Fitting a nanobody to a bacterial RNA-binding protein

The surface this nanobody covers runs from a helix near the start of a small bacterial RNA-binding protein, across neighboring strands, to the end of the chain. It mixes charged side chains with hydrophobic patches. All the structures and outcomes here come from computer prediction, and none has been measured in the lab.

The target sequence is: MVELEKVLLNLVTPMVEEANSLDVRQMPSLNENEIILYVYAKSEDVARLIGRQGSMASALRQMMSIASRIEDKKITIKFETLTL

The starting nanobody, numbered sequentially along its 121 residues, is: QVQLVESGGGLVQAGGSLRLSCAASGFTVSDNVMRWYRQAPGKEREWVAAINRHGGGTYYADSVKGRFTISRDNAKNTVYLQMNSLKPEDTAVYYCNVDYFISPRRIVQYWGQGTQVTVSA

Computed backbone of the complex, before any changes:
Amino acid sequence: MVELEKVLLNLVTPMVEEANSLDVRQMPSLNENEIILYVYAKSEDVARLIGRQGSMASALRQMMSIASRIEDKKITIKFETLTL
Amino acid sequence: QVQLVESGGGLVQAGGSLRLSCAASGFTVSDNVMRWYRQAPGKEREWVAAINRHGGGTYYADSVKGRFTISRDNAKNTVYLQMNSLKPEDTAVYYCNVDYFISPRRIVQYWGQGTQVTVSA
Repeated sequence: MVELEKVLLNLVTPMVEEANSLDVRQMPSLNENEIILYVYAKSEDVARLIGRQGSMASALRQMMSIASRIEDKKITIKFETLTL
Repeated sequence: QVQLVESGGGLVQAGGSLRLSCAASGFTVSDNVMRWYRQAPGKEREWVAAINRHGGGTYYADSVKGRFTISRDNAKNTVYLQMNSLKPEDTAVYYCNVDYFISPRRIVQYWGQGTQVTVSA
């Protein structure tokens, strides 16, 4: 099957200026019907990945569903700023 | 407890090579993005190289591209910085760094004590 962290990492890598700070992690969810992925980057790159009113973040969620072929679970993508 | 210990620094002539090691304990290097920084006297600490969790993503500052290589040995829980074609401007204390995850939103940075690299003309 497809490794979700790598898929999302590959999708976001060309969108950031400092890929050296980029990290993607799948985190545990209490809900078996939910997949939680965290994207860590510097603040300007986080802003790029979210986009205006979350438009880019929404597009990333849609691309994740297609690329992973996961249709029966909710994919949640969260963004956190690294303080480096 | 998280600990990073750098070693392998020393005095080398310009054009020479050194390999730095960063031995990690209290966490697994392959579960984290690992980085090298350096700080020359009177200057701000600067990022040098990074290796991502998947191992295939290596990144370098422009000043060291083509000369330095970051790698890791998961069995030894150790990260390396191979430094070739050294220049006097590479003289600095080199630090290993990790962002340690307490929780998805609580991240603490750990640094080693550093290892001195001196490149003579």

At the start, the binder's CDR1 loop meets target Asp23 and Arg25, CDR2 reaches Glu5, Lys6 and the stretch from Ala19 to Arg25, and CDR3 lies over the strands around Tyr40. Each variant is built on, and compared with, the best design so far, which we call the template.

Applied to the starting template, G55D and G57P are predicted to favor binding strongly. Neither CDR2 glycine has a steady contact, whereas Asp55 forms a salt bridge with target Lys6 and Pro57 rests against target Leu9. Nearby, binder Asn52 gains a hydrogen bond to the target's Leu22 backbone, while binder Arg53 loses its salt bridge to Asp23. Charge pairing and a stiffer loop are both plausible contributors. The two substitutions are carried forward in the new template.

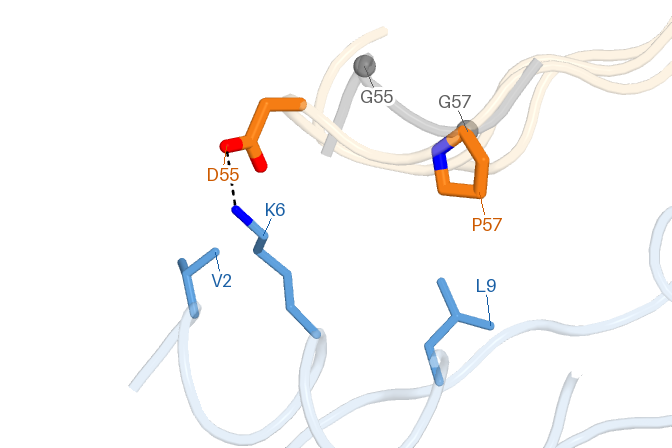
G55D and G57P near target Lys6 and Leu9, with the old binder overlaid on the new pose, old side chains in gray, new ones in orange and target residues in blue. Only one of the repeated predictions is pictured each time, with dashes for its possible hydrogen bonds; the discussion ignores those that don't recur across predictions.

The variant with R53E and F101I shows a large loss in predicted affinity. In the template, Arg53 pairs with target Glu5 and hydrogen-bonds to the Val24 backbone, while Phe101 in CDR3 lies against target Asp23, Arg25 and Tyr40. The variant cannot be placed reliably, so its contacts are unknown. An acid facing Glu5 and the loss of a broad ring could each be costly.

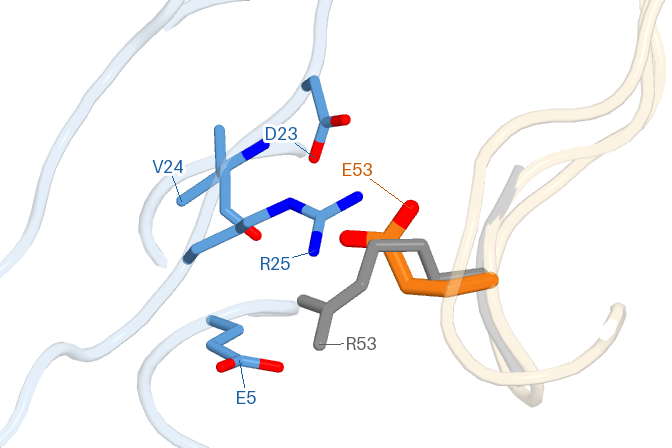
R53E overlaid on the earlier pose, with target Glu5, Asp23, Val24 and Arg25.

The computed affinity of the N52D and Y59F variant comes out far behind the template's. These CDR2 positions normally supply the hydrogen bond to the target's Leu22 backbone and a ring against Ala19 and Asn20. Again, no dependable pose emerges. Aspartate lacks asparagine's hydrogen-bond donor and phenylalanine lacks tyrosine's hydroxyl, but we cannot tell which matters.

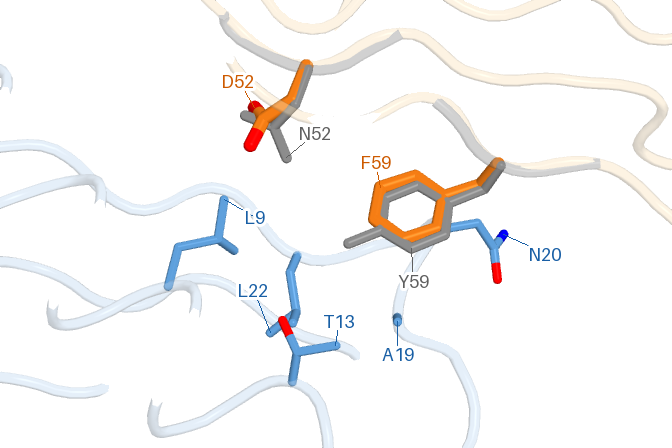
Y59F and N52D overlaid on the earlier pose, near target Ala19, Asn20 and Leu22.

With A50T and R53Q, modelled binding drops sharply. In CDR2, Thr50 turns a faint contact with target Asn20 into a hydrogen bond to its backbone. Gln53 keeps the bond to Val24 and adds one to Asp23, but the salt bridge to Glu5 goes, as does binder Asn52's bond to Leu22. The new hydrogen bonds seem a poor exchange for those losses.

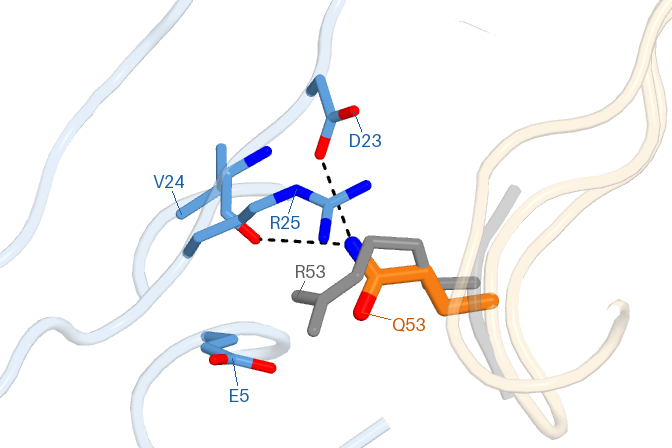
R53Q beside target Glu5, Asp23, Val24 and Arg25.

Applied to the template, N32T and N52R are predicted to disfavor binding heavily. They replace the asparagines that hydrogen-bond to target Arg25, from CDR1, and to the Leu22 backbone, from CDR2. Arginine may be too large for the latter site, though the pose is too uncertain to show it.

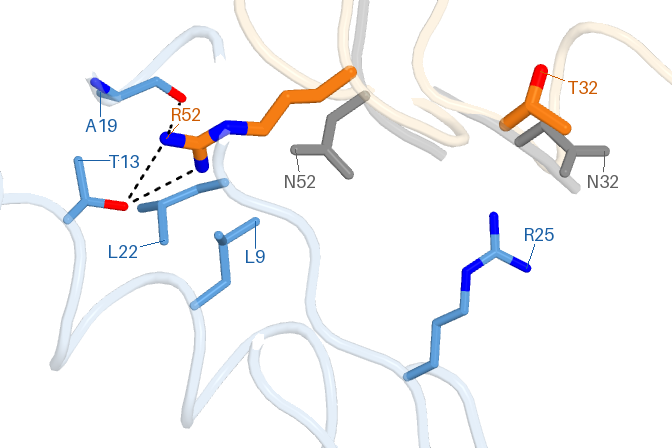
N52R and N32T, with target Leu9, Leu22 and Arg25.

Variant N32Y with D55E gives a loss in predicted affinity. Tyr32 only grazes target Arg25, where asparagine made a hydrogen bond, and Glu55 no longer forms the salt bridge to Lys6. Binder Phe101 also slips off Asp23. Glutamate has the same charge as aspartate, so the missing bridge suggests that side-chain length matters here.

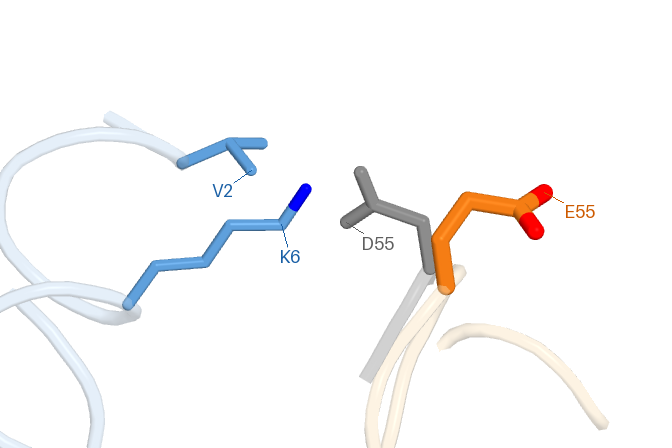
D55E near target Val2 and Lys6.

Set against the template, the N32S and I107V variant comes out about even in computed affinity. Ser32 gives up the hydrogen bond to target Arg25, but neighboring binder Asp31 gains a salt bridge to that arginine. In CDR3, Val107 keeps isoleucine's contact with target Tyr40 and also touches Leu82. The gains may offset the loss, and the template stays as it is.

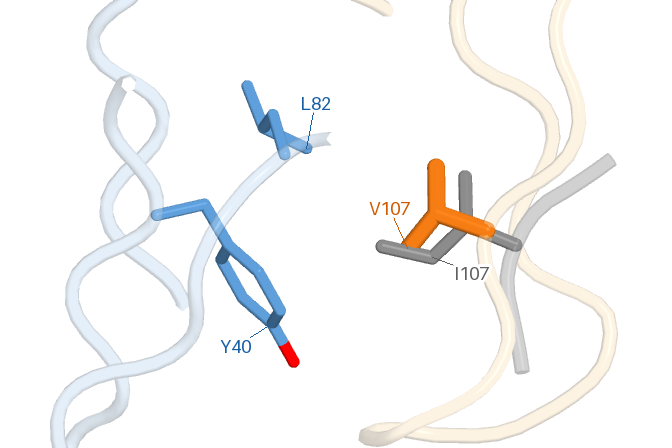
I107V with target Tyr40 and Leu82.

Try R53Y with I107W, and predicted binding falls steeply. Bulky aromatics replace both the arginine paired with target Glu5 and the isoleucine against Tyr40. Lost charge pairing and crowding are reasonable suspects, but there is no trustworthy pose in which to check either.

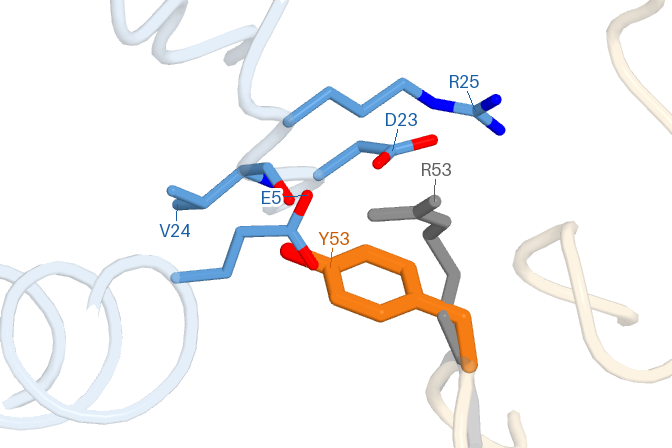
R53Y overlaid on the earlier pose, among target Glu5, Asp23, Val24 and Arg25.

Together, V33Y and F101P strongly disfavor binding in the model. In CDR1, Val33 touches just target Asp23, whereas Tyr33 spreads from Asn20 to Asp23 and hydrogen-bonds to the backbone of Ala19 and Asn20. Pro101 keeps phenylalanine's contact with Arg25 but loses Asp23 and Tyr40. Proline may also reshape CDR3, and the added contacts at position 33 do not rescue the pair.

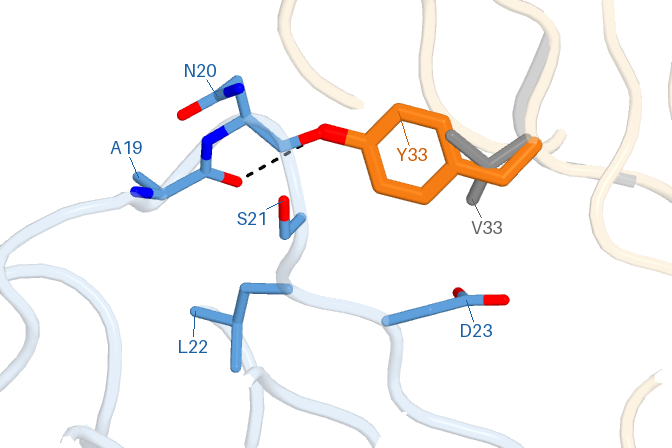
V33Y along target Ala19, Asn20, Ser21, Leu22 and Asp23.

The variant with N52Q and D99Y brings a gain in predicted affinity. Gln52 preserves the hydrogen bond to the target's Leu22 backbone and reaches Leu9 as well. In CDR3, Asp99 only brushes target Arg25 and Leu82, while Tyr99 settles against Leu82, a natural partner for a ring. Either could explain the gain, which comes despite binder Asp55 now sitting near the like-charged target Glu3. Both substitutions join the template.

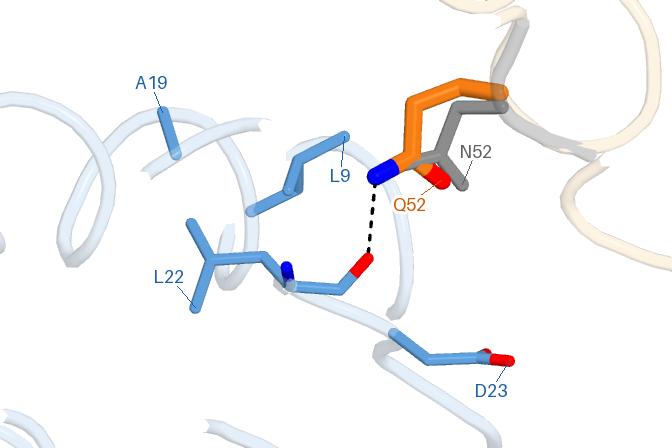
N52Q with target Leu9, Ala19, Leu22 and Asp23.

The modelled affinity of the D31Y and A50L variant comes out behind this new template's. Tyr31 in CDR1 is as marginal to target Arg25 as the aspartate was. Leu50 makes fuller contact with Asn20 than alanine does, while binder Tyr59 leaves Asn20 and touches Thr13. The leucine may be displacing that tyrosine.

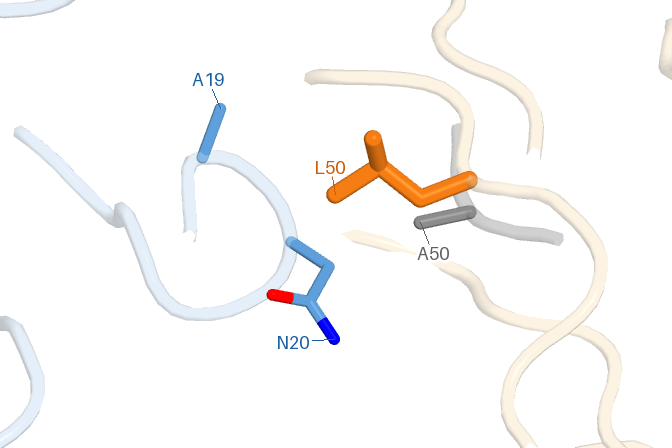
A50L next to target Ala19 and Asn20.

With R35Q and Y99E, computed binding drops a long way. Binder Arg35 in CDR1 hydrogen-bonds to the target's Asn20 backbone, which the shorter glutamine scarcely reaches. Glu99 still touches Leu82 but brings a negative charge close to target Asp23. Binder Asn32 also loses its bond to Arg25, and a restored salt bridge from Arg53 to Asp23 apparently cannot make up for these changes.

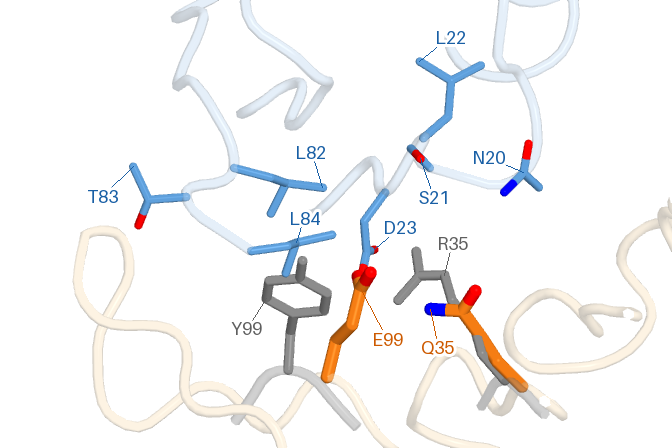
Y99E and R35Q, with target Asn20, Asp23 and Leu82.

Applied to the template, Y59I and Q109Y are expected to disfavor binding. Ile59 touches target Ala19 and Asn20, just as tyrosine does. In CDR3, Tyr109 replaces a glancing contact with Leu84 by a closer fit against Thr83 and Leu84, including a hydrogen bond to the Thr83 backbone. These contacts do not explain the decline.

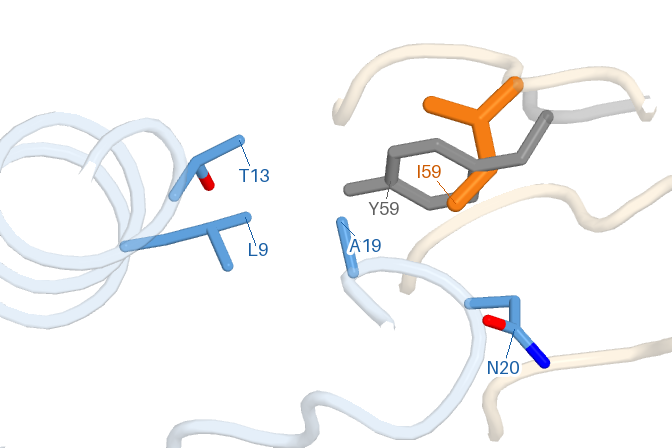
Y59I near target Thr13, Ala19 and Asn20.

Variant R53I with P104R gives a large predicted affinity loss. Ile53 touches target Glu5 but can form neither the salt bridge nor arginine's hydrogen bond to Val24. In CDR3, Arg104 keeps proline's contacts with target Met27, Tyr38 and Tyr40 and adds a hydrogen bond to Tyr38, although binder Arg105 loses its salt bridge to Glu80. The missing charge pairs are a likely cause.

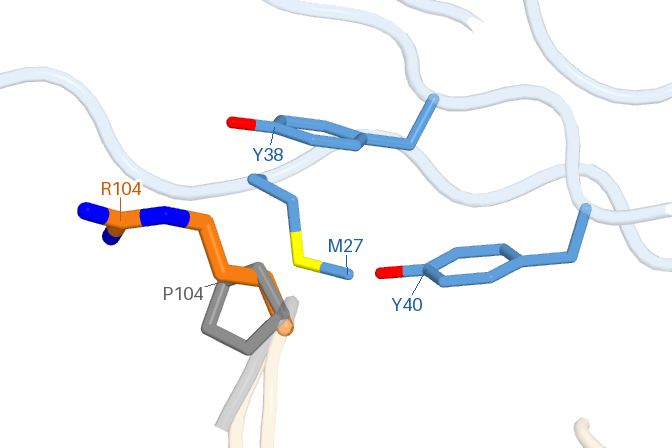
P104R against target Met27, Tyr38 and Tyr40.

Against the template, the V33I and D55G variant comes out behind in predicted affinity. Ile33 meets target Asp23 much as valine does. Gly55 escapes the nearby negative charge of Glu3 but forfeits the salt bridge to Lys6, which suggests that the bridge is worth more than the repulsion costs.

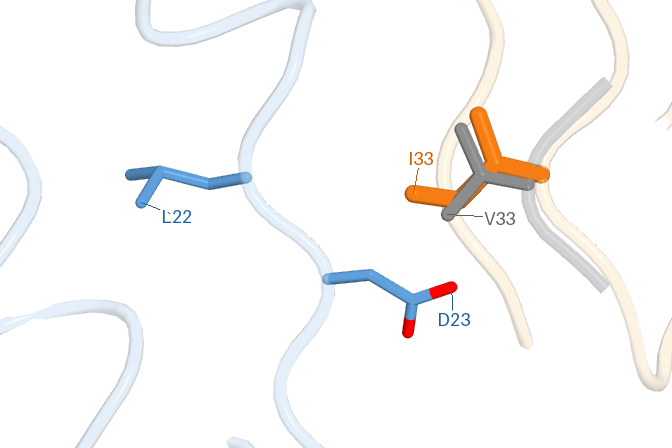
V33I beside target Leu22 and Asp23.

Try F101Y with I107D, and modelled binding falls sharply. Tyr101 retains target Arg25 and Tyr40 but loses Asp23. Asp107 abandons isoleucine's contact with Tyr40 and only skims Thr83, consistent with an acid being ill suited to that aromatic surface. New contacts elsewhere, with target Met1 and the Thr83 backbone, do not appear to compensate.

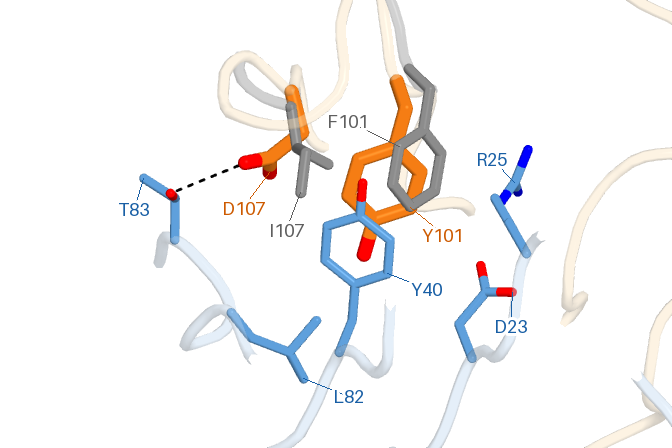
F101Y and I107D, with target Asp23, Arg25, Tyr40 and Thr83.

The best design overall carries N52Q, G55D, G57P and D99Y. It is predicted to bind far better than the starting nanobody, with moderate confidence in the modelled interface.

Its sequence is: QVQLVESGGGLVQAGGSLRLSCAASGFTVSDNVMRWYRQAPGKEREWVAAIQRHDGPTYYADSVKGRFTISRDNAKNTVYLQMNSLKPEDTAVYYCNVYYFISPRRIVQYWGQGTQVTVSA

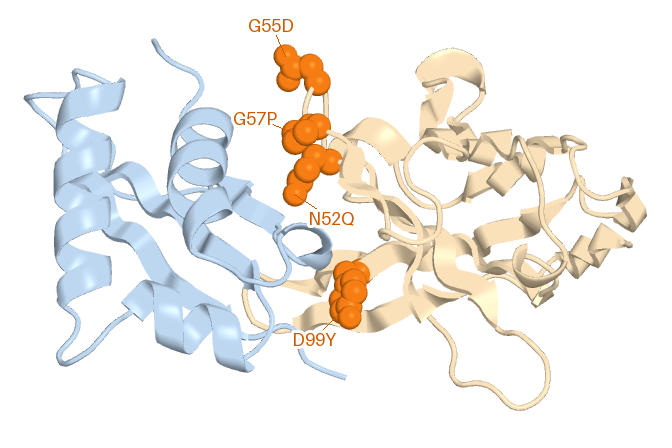
The final complex, with the target in pale blue, the binder in pale orange and the side chains that differ from the start as orange spheres.

So what does this target want? Since substitutions come in pairs, the lessons for single positions are inferences. At the helix, the predictions favor complementary charges on the binder: Arg53 for target Glu5 and the short acid Asp55 for Lys6, with Pro57 alongside. Every variant that replaces Arg53 fares far worse. They also favor a neutral amide at position 52 to reach the target's Leu22 backbone, and retaining Arg35, Trp47 and Tyr59 around target Asn20, with a small Ala50 among them.

Across the strands and tail, the predictions favor mostly hydrophobic side chains: Phe101 over target Asp23, Arg25 and Tyr40, Val33 at Asp23, Pro104 by Met27 and Tyr38, isoleucine or valine at 107, and Tyr99 against Leu82. Binder Asn32 and Arg105 add polar links to Arg25 and Glu80. The computed results argue against a charge at position 52, an acid at 99 or 107, and giving up an established salt bridge or ring contact for extra contacts elsewhere.